# Side-chain choices in a minibinder against an Aha1-like domain

A tryptophan on a β-strand is the landmark of this site, which also includes aromatic residues on helices and glutamates in loops. The target was the Activator of Hsp90 ATPase homologue 1/2-like C-terminal domain-containing protein from Actinomycetes, and the binder was a 90-residue miniprotein. Every structure described here, and every gain, loss or tie, was computed rather than measured.

Target sequence: MNPTPTGRLSGNDLVLTRTFRAPIGAVWASITESDRTARWFGPWQGEAAPGGAIKVQMVLEQGEPWIDMVIAACEPPRRLVVSAGAGAESWHLELMLTETAGVTELRFIQHLTGTENVGEVGPGWEFYLDALVAARENRPAPVFDDYYPAQKSHFEAQR

Starting binder: SLEEKAERIIELVKEGLPIEELKREVEKVVKGLSKEEKKEVLSYVGRHAEDLDLETFMQLKKILFGPDNNPSFFMLYIMLKMEGRALRRR

A model of the two together, with the target as the first chain:
């Protein structure tokens, strides 16, 4: 089954959501603890505090490259803000968790600066958020070729 | 040099060749290169091909490293483009 894109453009924000039948602390661990992020995004090392620099090894990518990120805010168990990239064209990413009645919603927001190609970026984050869901369910990671270019038009049609 | 080979690939991409023809021409350019040298060539292309899109980058990656390298290329591609833009602003 090909995945269905969920993302929406809202003003200057790219917004994706996922829900988990799990307490907020468990989902927070999945997005912040290195041995958990290693299952869907990558293990990381560095300063795990606001203003801190970290390096993440992208284990689902060819060559498993290391990328630099800066933690701009970390408010456990609800909010993580990171920047990624080089120089003036850095990405600005915000993850927020909300728990209601045993269900935790993850809201992923990329604050767009105008240089991003949403037809490429949207499917990229759909893939990684589905990888997170799969990791929590002990299923294999998704295949990126199922997301791009198939989902490109969904994001391009929204601006 | 590896730079010259990478520049040749950038030229080939600009020609808009059918995928089978692009594959044959790129394979000629990288013939005899090690895995590490192919990585350097792809990295150069990602940084310096200003109009390269993700679809073409994925095609080049599959040509250079084969279909059994089917992990995500999303973050690698983005990093290379950001690095290329940063270099050109200096």
């Amino acid at each position: 089954m090909n995945p269905t894109p969920t993302g929406r453009l809202s003003g200057n924000d790219l917004v994706l959501t996922r829900t988990f039948r799990a307490p907020i602390g468990a989902v927070w661990a999945s997005i912040t603890e290195s041995d958990r992020t290693a299952r869907w995004f990558g293990p990381w090392q560095g300063e795990a505090a606001p203003g801190g620099a970290i390096k993440v090894q992208m284990v689902l990518e060819q060559g498993e490259p290391w990328i630099d990120m800066v933690i701009a805010a970390c408010e456990p168990p609800r909010r993580l803000v990171v920047s990624a990239g080089a120089g003036a064209e850095s990405w600005h990413l915000e993850l927020m968790l909300t728990e209601t009645a045993g269900v935790t919603e993850l809201r992923f927001i990329q604050h767009l600066t105008g240089t991003e190609n949403v037809g490429e970026v949207g499917p990229g984050w759909e893939f990684y958020l589905d990888a997170l869901v799969a990791a929590r369910e002990n299923r294999p990671a998704p295949v990126f070729d199922d997301y791009y270019p198939a989902q490109k038009s969904h994001f391009e049609a929204q601006r | 040099s590896l730079e010259e080979k990478a520049e040749r690939i950038i030229e080939l991409v600009k020609e808009g060749l059918p995928i089978e023809e692009l594959k044959r021409e790129v394979e000629k350019v990288v013939k005899g290169l090690s895995k590490e040298e192919k990585k350097e060539v792809l990295s150069y292309v990602g940084r310096h091909a200003e109009d390269l899109d993700l679809e073409t980058f994925m095609q080049l990656k599959k040509i250079l490293f084969g279909p059994d390298n089917n992990p995500s290329f999303f973050m690698l591609y983005i990093m290379l483009k950001m690095e290329g833009r940063a270099l050109r602003r200096r």

The binder met the target through helix 4, helix 5 and the loop between them, with helix 5 lying against the tryptophan, W91. Each trial was made on the best design so far, called the working design, and compared with it.

## 1. Y77E

The edit Y77E, in helix 5, produced a large predicted loss. The tyrosine had rested against target E120 and hydrogen-bonded to it, whereas the variant could not be placed reliably on the target. Repulsion between neighbouring carboxylates was a plausible cause. Y77 stayed.

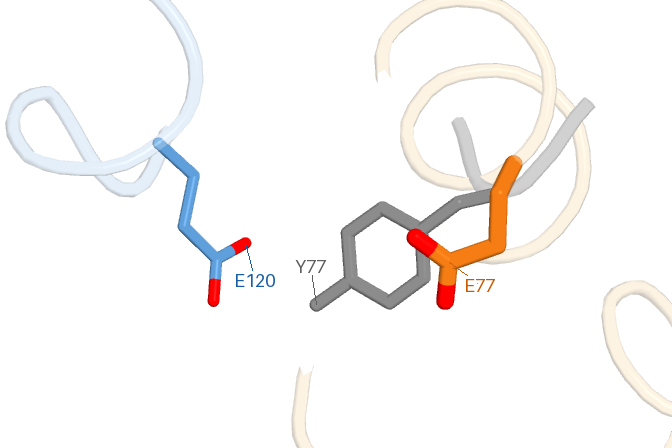
Y77E beside target E120, with the old side chain in gray, the new one in orange and the target in blue. Dashes in these pictures mark polar contacts in a single prediction; a bond that most other predictions lack is treated as absent in the text.

## 2. L54R

With L54R in helix 4, the design ranked far worse. Leucine had touched target E120, F144 and Y148, and its backbone had hydrogen-bonded to E120. No dependable binding geometry emerged for arginine, which was perhaps too long for this spot. The edit was dropped.

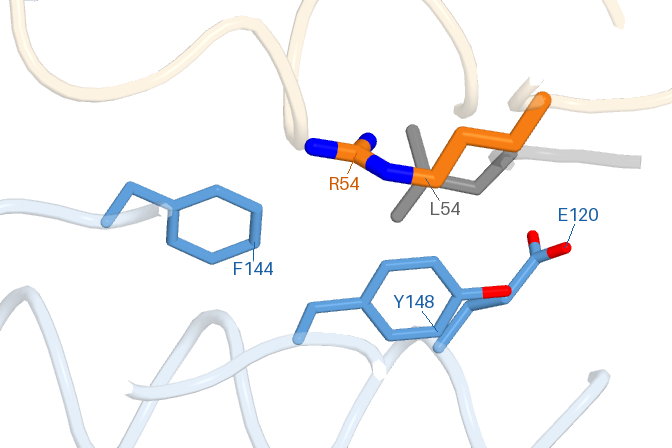
L54R with target E120, F144 and Y148.

## 3. M75I

M75I, in helix 5, was predicted to boost binding. Isoleucine preserved methionine's contacts with target M58, E61, W91 and Y128, including the backbone hydrogen bond to E61, and added I67 and W125. A branched, less flexible side chain probably fitted this hydrophobic pocket more snugly. The edit entered the working design.

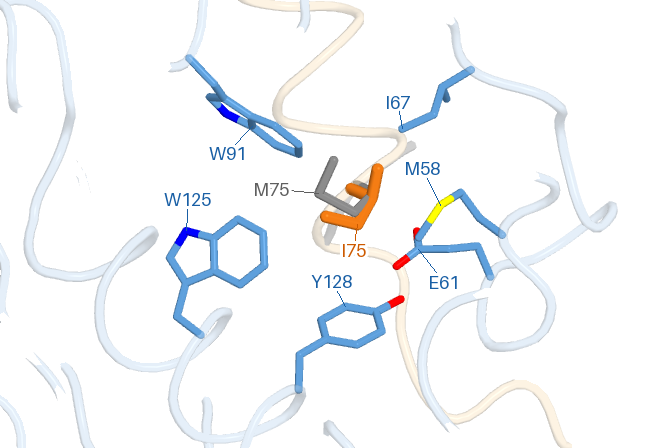
M75I among target M58, E61, I67, W91, W125 and Y128.

## 4. P71I and S72N

The loop edits P71I and S72N together left the ranking about the same. Position 71 traded target L60, F127 and F144 for Q62. Position 72 stayed against F127 and F144, but its backbone hydrogen bond moved from L60 to Q62. These exchanges may have balanced out, and neither edit was kept.

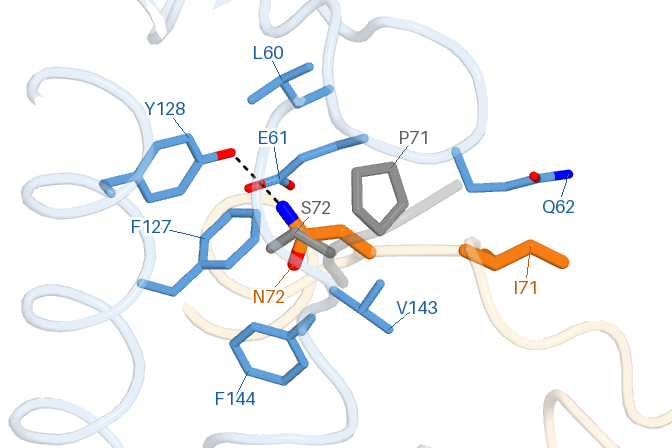
P71I and S72N near target L60, E61, Q62, F127 and F144.

## 5. F74L

After F74L in helix 5, the modelled interaction got much weaker. Phenylalanine had nestled among target V121, G124, W125, Y128 and F144. Leucine reached only G124, although the backbone bond to E61 survived. Because glycine has no side chain, G124 likely left a hollow that the broad ring filled better. F74 was retained.

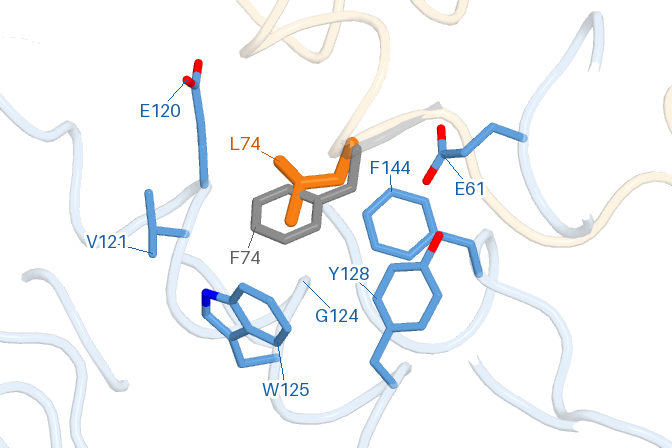
F74L facing target V121, G124, W125, Y128 and F144.

## 6. L54W

L54W, in helix 4, ranked far worse and was discarded. Tryptophan still touched target F144 and Y148 but lost both the packing and the backbone bond with E120, while binder M58 came away from F144 and Y148. Taken with L54R, this suggested limited room for a larger side chain.

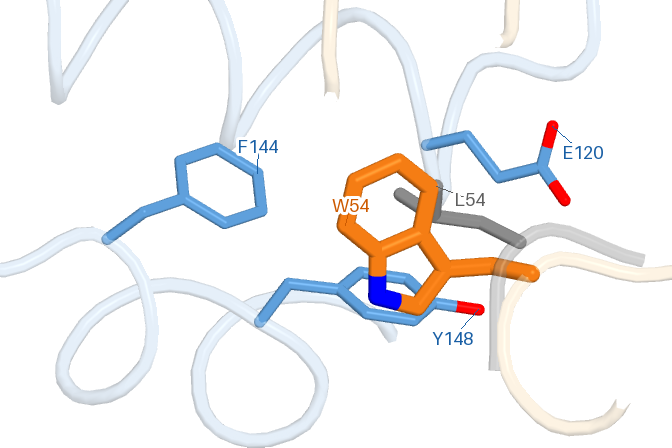
L54W with target E120, F144 and Y148.

## 7. L76N

Predicted binding hardly changed with L76N in helix 5. Both residues hydrogen-bonded to target E61 through the backbone, which probably explained why a polar side chain could stand in for a hydrophobic one. The working design kept leucine.

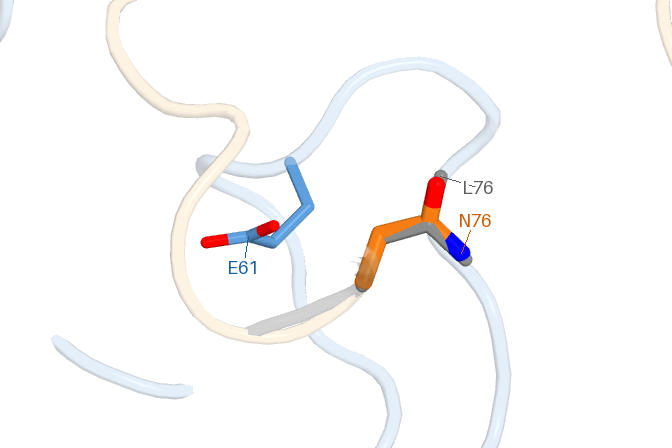
L76N next to target E61.

## 8. R89K

R89K, near the end of helix 5, ranked level with the working design and was not adopted. Lysine lost arginine's packing against target E89 but maintained the salt bridge, so a positive charge seemed sufficient here.

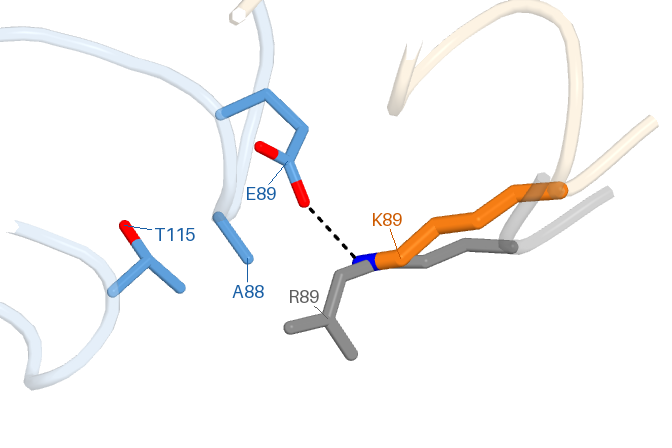
R89K near target A88, E89 and T115.

## 9. I75D

The helix 5 edit I75D was predicted to diminish binding sharply. Isoleucine had sat among target M58, I67, W91, W125 and Y128, while the aspartate variant had no trustworthy placement. Burying a negative charge there, next to target E61, was presumably costly. I75 remained.

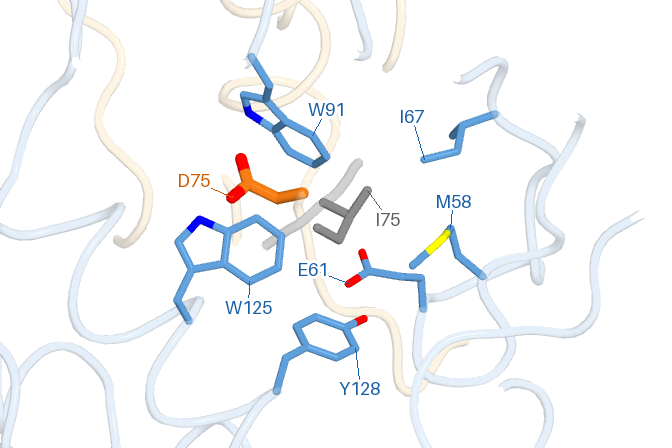
I75D laid onto the earlier design's pose, with target M58, E61, I67, W91, W125 and Y128.

## 10. S72N and M79R

Pairing S72N in the loop with M79R in helix 5 made little difference to the ranking. N72 gained a hydrogen bond to target Y128. R79 gave up methionine's packing against target A84 and W91, instead touching I67 and bonding to the backbone of W66. New polar contacts may have offset lost packing, but the separate effects were unresolved. Both edits were set aside.

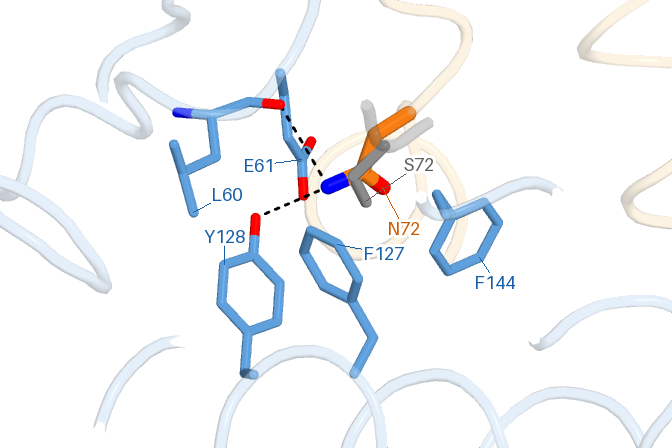
S72N with target L60, E61, F127, Y128 and F144.

## 11. I75S

I75S, in helix 5, brought a large predicted loss and was rejected. Serine added a hydrogen bond to target E61 and still touched M58 and W91, but it lost I67, W125 and Y128. The extra bond apparently could not make up for an underfilled hydrophobic pocket.

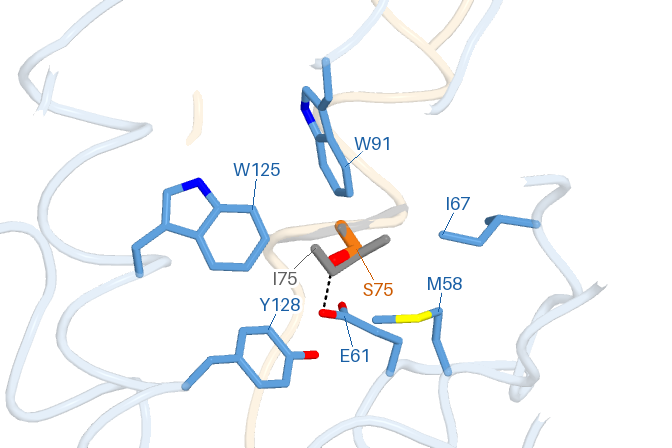
I75S among target M58, E61, I67, W91, W125 and Y128.

## 12. K39V and P71Y

Together, K39V in helix 3 and P71Y in the loop gave a predicted gain, and both were carried forward. Proline had contacted target L60, F127 and F144. Tyrosine instead lay along the target loop at L60, E61, Q62 and E64, hydrogen-bonding to E64. Position 39 had no persistent target contact before or after this trial. The tyrosine offered the more visible explanation, but neither edit was tested alone.

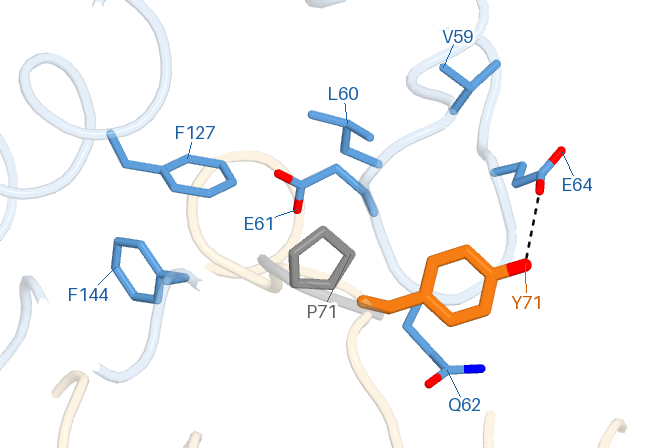
P71Y with target L60, E61, Q62, E64, F127 and F144.

## 13. E55W

E55W, in helix 4, left the modelled interaction essentially unchanged. Glutamate had only grazed target Y148, and tryptophan leaned on P149. Hydrogen bonds from the binder loop to target Q62 and E64 disappeared, possibly cancelling any benefit. E55 stayed.

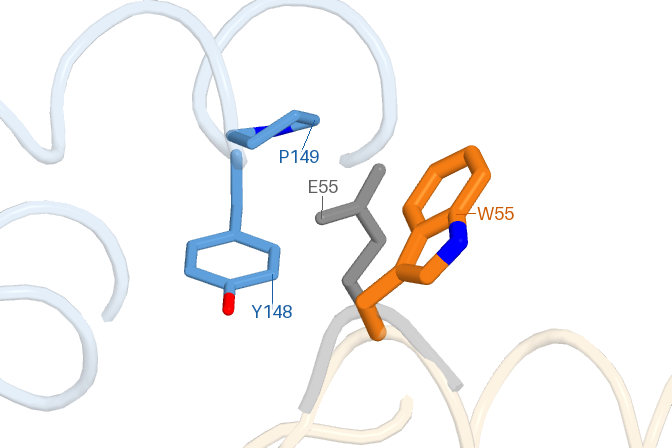
E55W beside target Y148 and P149.

## 14. I78H

With I78H in helix 5, the variant ranked better and became the working design. Isoleucine had made only glancing contact with target V121, whereas histidine settled against W91, E120 and V121. Its flat, polar ring probably suited this boundary between aromatic and acidic residues. Binder F74 also gained contact with W91, although binder Y77 lost its hydrogen bond to E120.

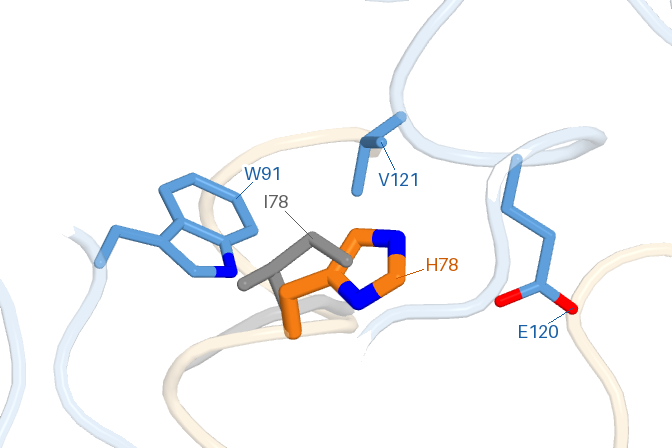
I78H with target W91, E120 and V121.

## 15. L54V

L54V, in helix 4, made the modelled interaction stronger and was kept. Valine still touched target E120 and Y148 but gave up F144 and the backbone bond to E120, and binder M58 lost contacts too. In exchange, binder E55 formed a hydrogen bond to Y148 and a salt bridge with target K152, while binder F73 reached F144. The smaller side chain may have let the helix reseat, consistent with the predicted losses for bulkier arginine and tryptophan.

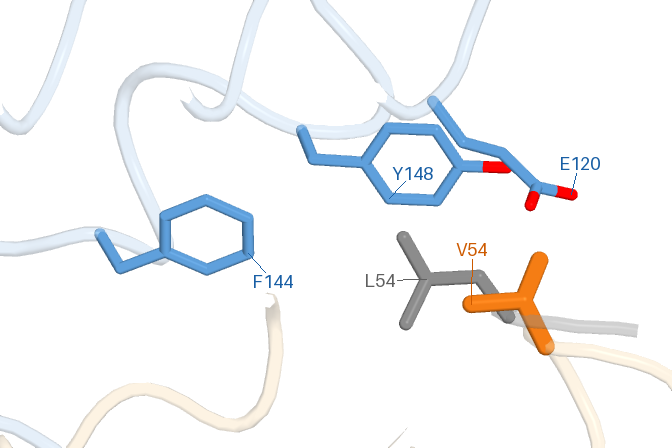
L54V with target E120, F144 and Y148.

## 16. E55V and R85H

The combination of E55V in helix 4 and R85H in helix 5 ranked about the same, and neither was retained. V55 lost the bonds to target Y148 and K152. H85 stayed against target E89, with a hydrogen bond replacing the salt bridge. The contacts did not explain the tie, though salt bridges often contribute little when exposed to water.

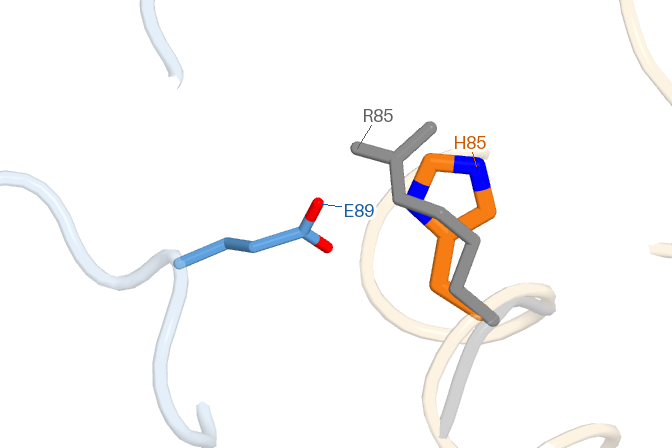
R85H next to target E89.

## 17. Y71K

The loop edit Y71K had a neutral predicted effect. Lysine lost the ring's packing on target L60 and E64 but kept E61 and Q62, bonded to the backbone of V59 and formed a salt bridge with E64. Charge pairing seemingly substituted for aromatic packing along this acidic loop. Y71 remained.

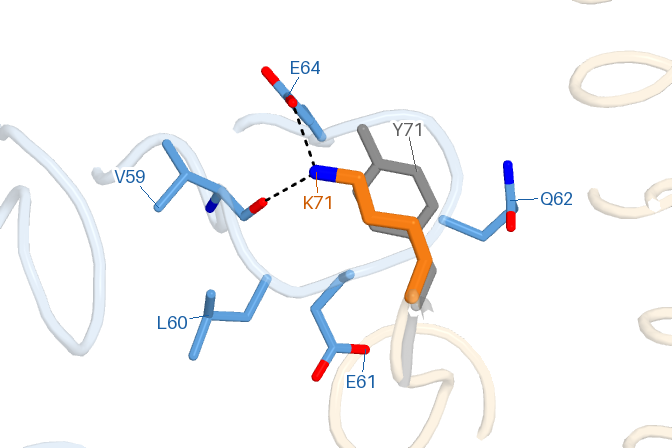
Y71K along target V59, L60, E61, Q62 and E64.

## What this target wants from a binder

The best design came from trial 15. It carried K39V, L54V, P71Y, M75I and I78H, and ranked far better than the start. In its confidently modelled interface, binder V39 touched target G63 and binder H78 hydrogen-bonded to target E120.

Final binder: SLEEKAERIIELVKEGLPIEELKREVEKVVKGLSKEEKVEVLSYVGRHAEDLDVETFMQLKKILFGPDNNYSFFILYHMLKMEGRALRRR

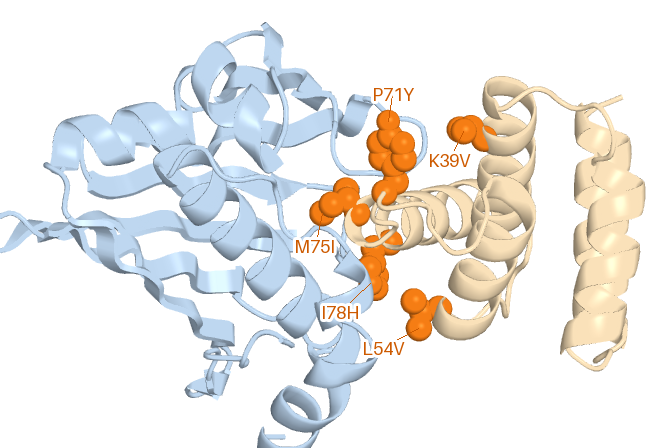
The whole final complex, with the target in pale blue, the binder in pale orange and side chains that differ from the start as orange spheres.

The predictions favored an interface centred on binder helix 5: phenylalanine at 74 over target G124, a branched hydrophobic residue at 75 in the pocket beside W91, and histidine at 78 against W91 and E120. In helix 4, they preferred a compact hydrophobic residue at 54. At binder position 71, tyrosine and lysine served about equally against the target's acidic loop, though the gain over proline was seen only together with K39V. Binder positions 55, 76, 85 and 89 tolerated the replacements tried, as did 72 and 79 in paired edits.

The predictions disfavored acidic residues at binder positions 75 and 77, near target E61 and E120, as well as a small polar residue at 75, leucine in place of the ring at 74, and large side chains at 54. Overall, they rewarded a close fit to the hydrophobic and aromatic surface more consistently than additional hydrogen bonds or salt bridges.